# Nanobody design against TnpV

The starting design is a 123-residue nanobody that lies across helices of the TnpV protein from a Clostridiaceae bacterium, using its framework as well as its CDR loops.

Target sequence: MKTLFEESDGTYKTQNNYLISDLVLSTETELSLGKYAMIHRAYLEQHKRIVDNNLLASGKLDEYLYEIEQTALVKLKNITKQIAIKQGVTELLKVKDQIQWVRLINNIKNQAEEIIFSELIYK

Starting nanobody: QVQLVESGGGLAKPGGSLRLSCVATGTISRGYEMGWYRQAPGKDRELVAEITHRSRAQYADSVKGRFTISRDDAKNAVYLQMSDLKSEDTAVYYCNIDNLFPEEPDIDFFLYWGQGTRVTVSS

Co-folded model of the target and the binder:
Amino acid sequence: MKTLFEESDGTYKTQNNYLISDLVLSTETELSLGKYAMIHRAYLEQHKRIVDNNLLASGKLDEYLYEIEQTALVKLKNITKQIAIKQGVTELLKVKDQIQWVRLINNIKNQAEEIIFSELIYK
Amino acid sequence: QVQLVESGGGLAKPGGSLRLSCVATGTISRGYEMGWYRQAPGKDRELVAEITHRSRAQYADSVKGRFTISRDDAKNAVYLQMSDLKSEDTAVYYCNIDNLFPEEPDIDFFLYWGQGTRVTVSS
């Protein structure tokens, strides 16, 4: 019956989630699971079940997701700088027209994010 | 305005060492990133090393184990200790600081480059 199974399954899951949730709320998992790691995990769960199950079973899922997040952050910054160099978006331009400079930087950041989604996160 | 002053470049023999320094002058909001890029003739500017405001360092694969980046926030300085130099390390090295992805809201974006310091490695 769903009630007894739900209470038993919920108790195990609640006790397990309760302990993990308290640790997550206090410090570590929140710091290691950023935006890109969470999006990539959702992609693995939907489209790469065997990879997801292997990482989970081996106990390496958190380490893998941490590396994905760090890689994404590094790539985002570096791709943004490379596009800014190629487009001539300099501090001199910022002095001439700060509003335009900020708009260009934000557009470049969006372009860089699209690249890391395509090359890293949705793979 | 922020100015970046690089020093420490010069001529080295293969296997030799150099220490690059970069000091930022002017008023800089906190939480900025610092790094070294290089550009060989006819090539695009490439990342060498970067270090976060929390002192986490990242390196290009070509320099891992040979180069060490460090920062001194009291002086607004970043350093690159280069060891076991190779001819392919020959380039103009550029200091960089930026706050393109600030952790805190309301911090203005910036992206500053130095004028570069030449490193030549030849037998």

All structures and effects here are computed rather than measured, with each outcome resting on how a predicted interface is rated. Residues are numbered sequentially along each chain, not by an antibody scheme.

Target lysines K77 and K81 sit at the centre of the site. Binder E33 and E50 form salt bridges with K77, while binder Y37, N96 and D98 make polar contacts with K81. In CDR3, F101 rests against target L76, K77, T80 and K109, and F109 covers target W101 and I105. Framework R45 and W113 lean on target I85.

1. The first round makes S55G, Q58I, F109A and F110W in the binder, and computed binding goes up. In CDR2, I58 keeps the contact with target V74, offering a hydrophobic side chain that may suit valine better. A109 gives up target I105 but retains W101 and the backbone hydrogen bond to K94. G55 has no steady contact, and W110 only grazes the target. The pose shifts, bringing binder P105 against target K109 and the backbone of binder I107 to target Q98. No single substitution can take the credit, and all four pass into the current lead.

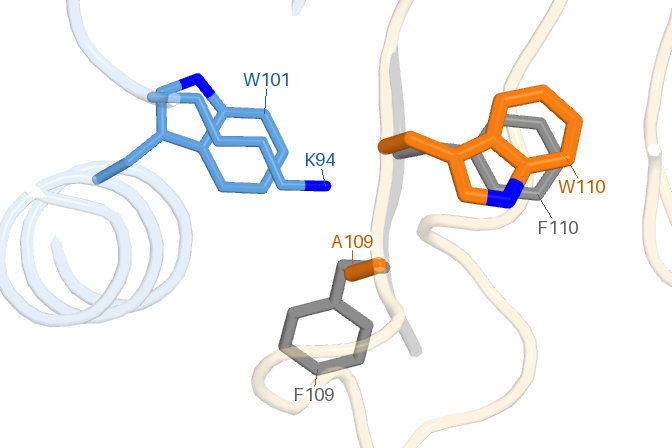
F109A and F110W beside target K94 and W101, with the old binder laid onto the new pose, old side chains in gray, new ones in orange and target residues in blue. The close-ups each come from a single predicted structure, whose polar contacts are dashed; the text follows the consensus of the predictions, so the two can differ.

2. A57T with N96G is predicted to improve binding. Position 57 in CDR2, previously without a steady partner, gains a backbone hydrogen bond to target Q70, while G96 loses the asparagine's hold on target K81. The pose shifts again, so the benefit may come from how the whole nanobody settles. Both substitutions are carried forward.

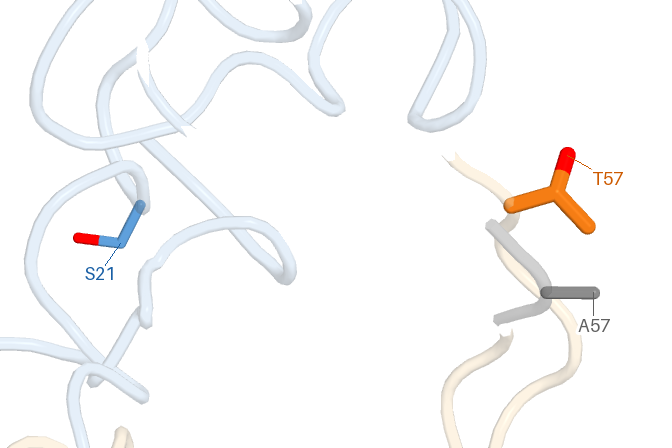
A57T, shown with target S21.

3. E50D, T57D, I58V and Y112F are predicted to diminish binding sharply. The shorter D50 keeps its salt bridge to target K77 but no longer lies along it. D57 loses the bond to target Q70, and V58 reaches target V74 but not L73. F112 meets target E91 as the tyrosine does. Thinner contact across CDR2 is a plausible cause, and the current lead stands.

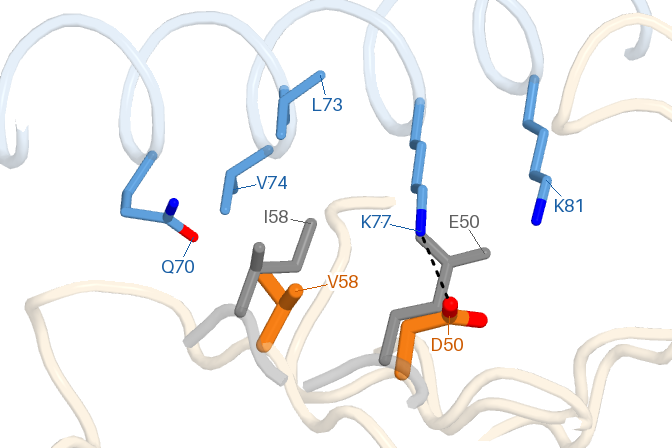
I58V and E50D with target Q70, L73, V74, K77 and K81.

4. With H53S and R56S, computed binding goes far down. Neither histidine nor serine at 53 has a steady target contact, and S56 loses only the arginine's faint touch on target S32. The contacts do not explain the drop, and the pair is not kept.

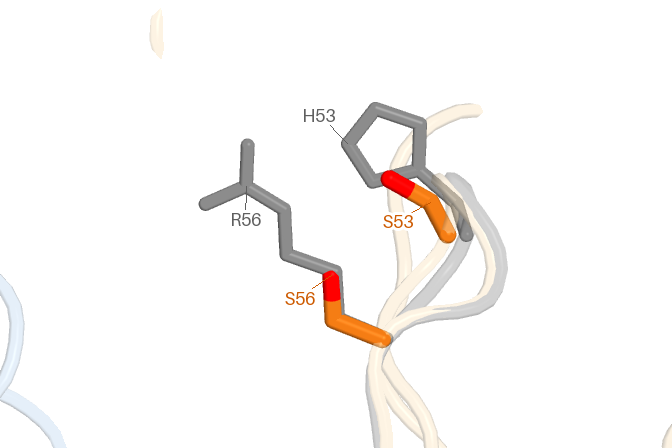
R56S and H53S, with the old binder laid onto the new pose and no target residue near enough to draw.

5. E33D, Y59I, F101L and P102K are predicted to impair binding severely. L101 touches target L73 and K77, giving up the ring's contacts with target L76, T80 and K109. D33 still pairs with target K77, and binder positions 59 and 102 have little contact before or after. In the shifted pose, binder Y37 trades its hydrogen bond to target K81 for one to N78, and binder R56 gains a salt bridge to target E67. Losing the broad aromatic surface may outweigh such gains. The current lead is unchanged.

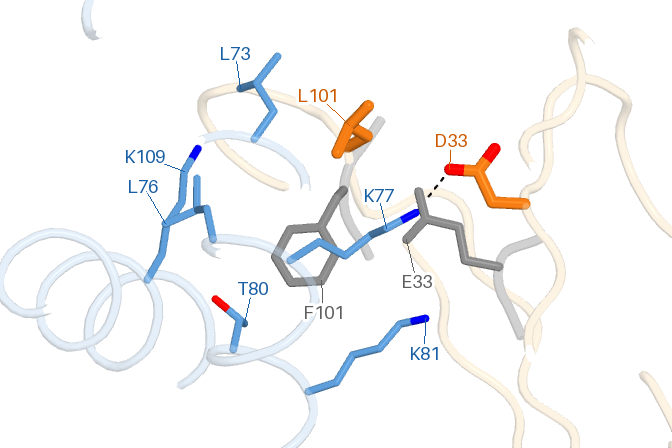
F101L and E33D among target L73, L76, K77, T80, K81 and K109.

6. E33A, H53S and R54G send computed binding steeply down. The variant cannot be placed reliably, so its contacts are unknown. In the current lead, E33 pairs with target K77, which alanine cannot do, while H53 and R54 have no steady partner. The missing charge may contribute, and none of the three is retained.

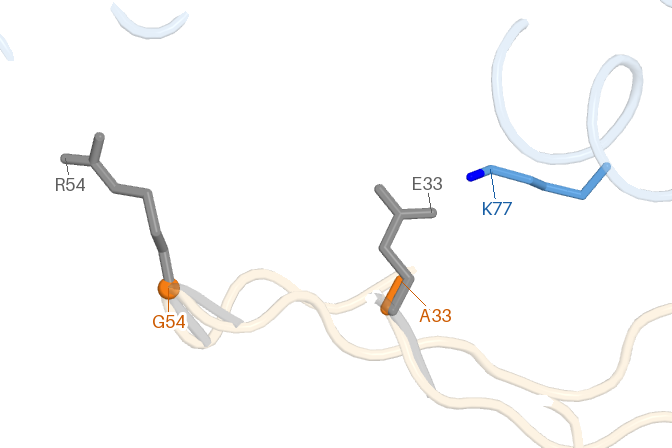
R54G and E33A with target K77, the variant laid onto the earlier design's pose.

7. Combining I58T, F101V, E104D and Y112Q is predicted to diminish binding greatly. No dependable pose emerges. The round shrinks the hydrophobic side chains that cover target L73, V74, L76 and T80, and removes the ring beside target E91, so lost packing is a reasonable guess. The variant is set aside.

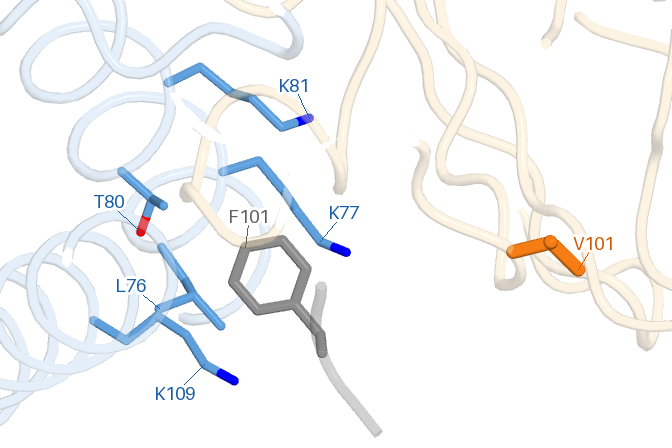
F101V laid onto the earlier design's pose, with target L76, K77, T80, K81 and K109.

8. R56S and L111F bring a large fall in computed binding. In the current lead, L111 rests on target K81 and its backbone bonds to target E91, while R56 is peripheral. The variant's placement is too uncertain to show what either new residue does, and the current lead stays.

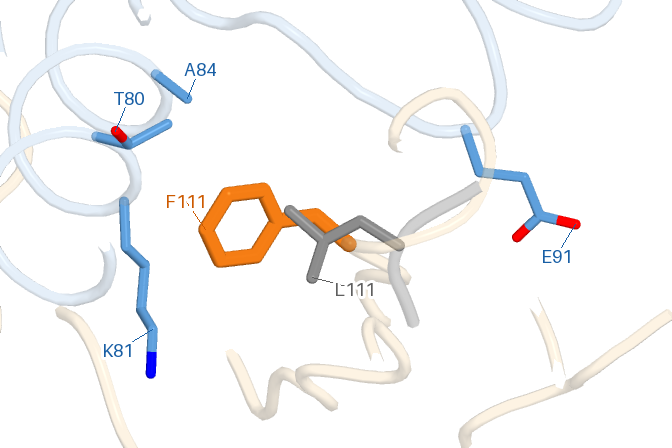
L111F with target T80, K81, A84 and E91.

9. I58N, E103D, A109G and L111F are predicted to impair binding heavily. Again the pose is unreliable. N58 would offer a polar amide to hydrophobic target L73 and V74, and G109 would remove the methyl group near target W101 and could loosen CDR3. Either might contribute, and nothing is carried forward.

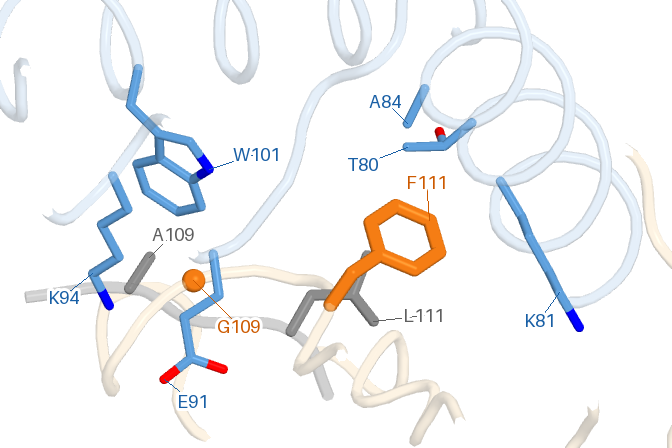
L111F and A109G with target K81, E91, K94, W101 and neighbouring residues.

10. After I58K, E103D and E104S, computed binding goes down sharply. There is no trustworthy pose to inspect. Neither binder glutamate has a steady contact in the current lead, but I58 sits on target L73 and V74. A lysine there probably suits neither that hydrophobic patch nor the nearby positive charge of target K77. The current lead remains.

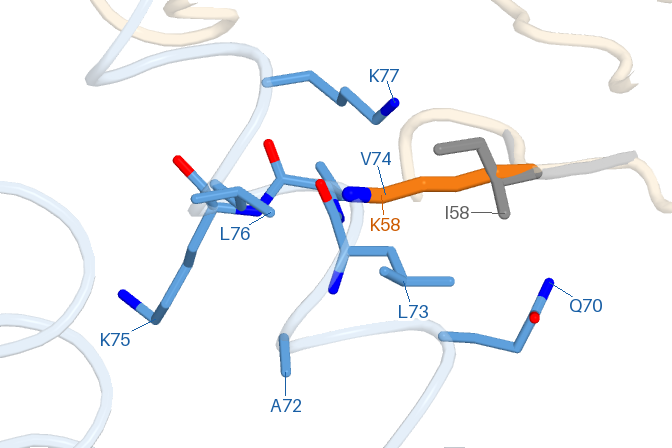
I58K laid onto the earlier design's pose, with target residues including Q70, L73, V74 and K77.

11. I58N, F101G, P102S and E103D are predicted to diminish binding by a wide margin. With the placement unresolved, the explanation is tentative. Glycine removes the entire ring that spans target L76, K77, T80 and K109, position 58 turns polar, and losing the proline may make CDR3 more flexible. These substitutions are dropped.

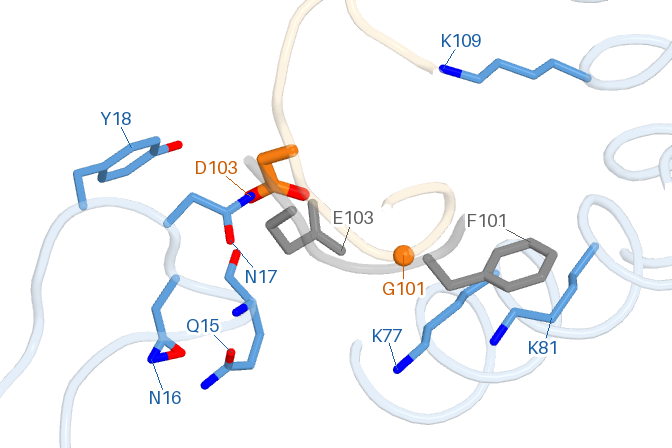
F101G and E103D with target Q15 through Y18, K77, K81 and K109.

12. For E33D, A109S and L111S, computed binding is far lower. The model finds no convincing pose. Serines replace nonpolar side chains that meet target W101 and K81, and the acid facing target K77 is shortened. Poorer packing may be responsible, and the current lead holds.

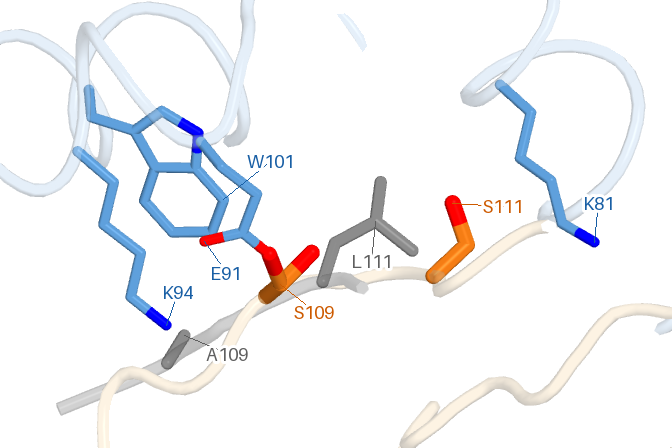
L111S and A109S with target K81, E91, K94 and W101.

13. I58H, P102K, E103S and D106N are predicted to impair binding strongly. H58 keeps target V74 but loses L73, and the new CDR3 residues make little or no contact. The pose shifts, and the framework loses packing between binder D44 and target Q82, along with binder L47's contacts to target V74 and N78. A less acidic CDR3 may also suit this lysine-rich surface poorly. The variant is not adopted.

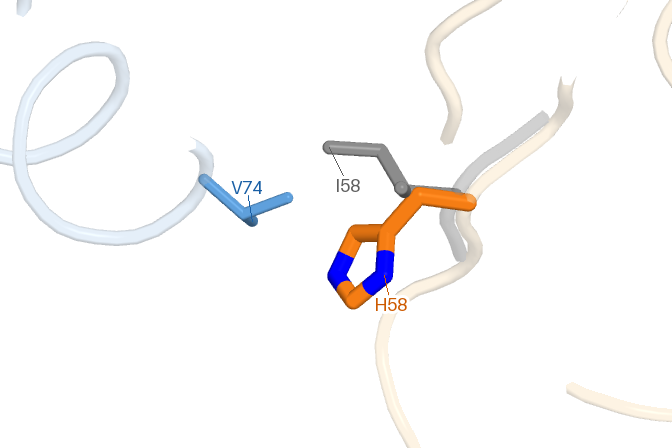
I58H beside target V74, with the old binder laid onto the new pose.

14. P102S and L111F leave computed binding about the same. F111 keeps the backbone bond to target E91 and exchanges packing on target K81 for V89 and W101, while S102 loses only a glancing contact with target K109. Phenylalanine can apparently be accommodated here, so it is unlikely to explain rounds 8 and 9 alone. The current lead keeps P102 and L111.

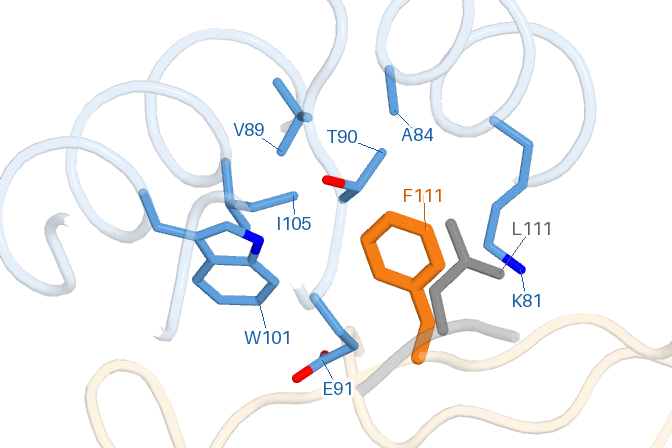
L111F among target K81, A84, V89, T90, E91, W101 and I105.

15. R54G, R56S and G96N are predicted to boost binding. Restoring N96 recovers its hydrogen bond to target K81, and binder I107 gains packing against target Q98. Neither G54 nor S56 has a steady contact. The recovered bond may help, but round 2 improves while removing it, so its value is not isolated. R54G and R56S also occur in earlier unfavorable rounds, which suggests that the accompanying substitutions matter. This variant becomes the current lead.

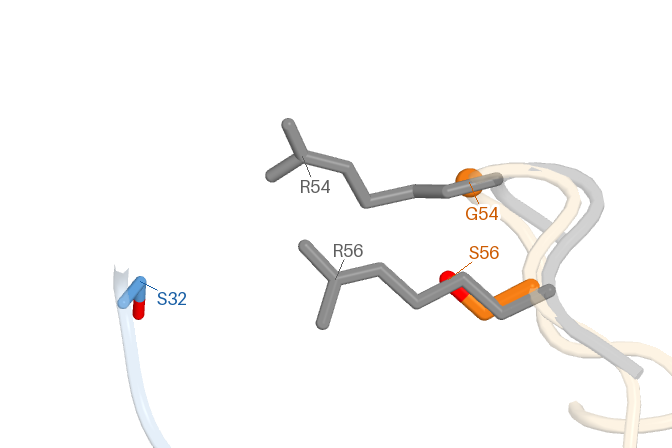
R56S and R54G, shown with target S32.

The round 15 design is the best overall, with computed binding far above the start and a confidently predicted interface. It carries R54G, S55G, R56S, A57T, Q58I, F109A and F110W.

Final nanobody: QVQLVESGGGLAKPGGSLRLSCVATGTISRGYEMGWYRQAPGKDRELVAEITHGGSTIYADSVKGRFTISRDDAKNAVYLQMSDLKSEDTAVYYCNIDNLFPEEPDIDAWLYWGQGTRVTVSS

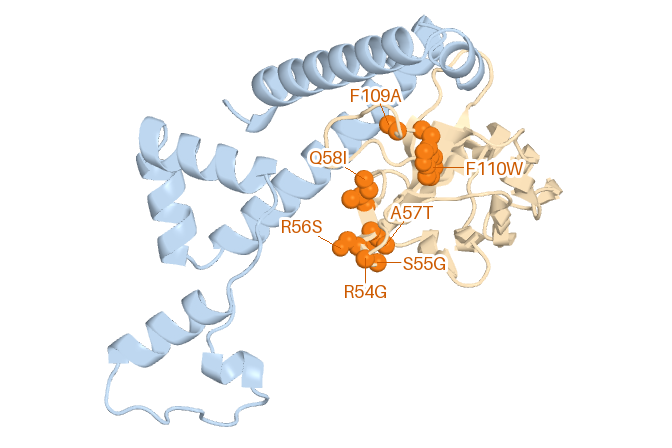
The final complex, with the target in pale blue, the binder in pale orange and side chains that differ from the start as orange spheres.

The predictions favor a binder that surrounds the target's central lysines with acidic and hydrogen-bonding groups: E33 and E50 for target K77, and Y37 and D98 for target K81, with N96 as an optional partner. The framework extends this pattern, pairing binder D44 with target K86 and binder K64 with target E67, while binder R45 and L47 add packing.

They also favor hydrophobic cover beside those charges, with isoleucine at binder 58 over target L73 and V74, and phenylalanine at 101 across target L76, K77, T80 and K109. Alanine suffices at binder 109, and 111 accepts leucine or, in one setting, phenylalanine. Both positions hydrogen-bond through the backbone.

The predictions argue against shortening or removing the acids at binder 33 and 50, placing smaller, polar or charged residues at 58, and shrinking F101. H53S, substitutions at E103, and serines at 109 and 111 also appear only in designs with much lower computed binding. Every round changes several residues, so these preferences are inferences from combinations.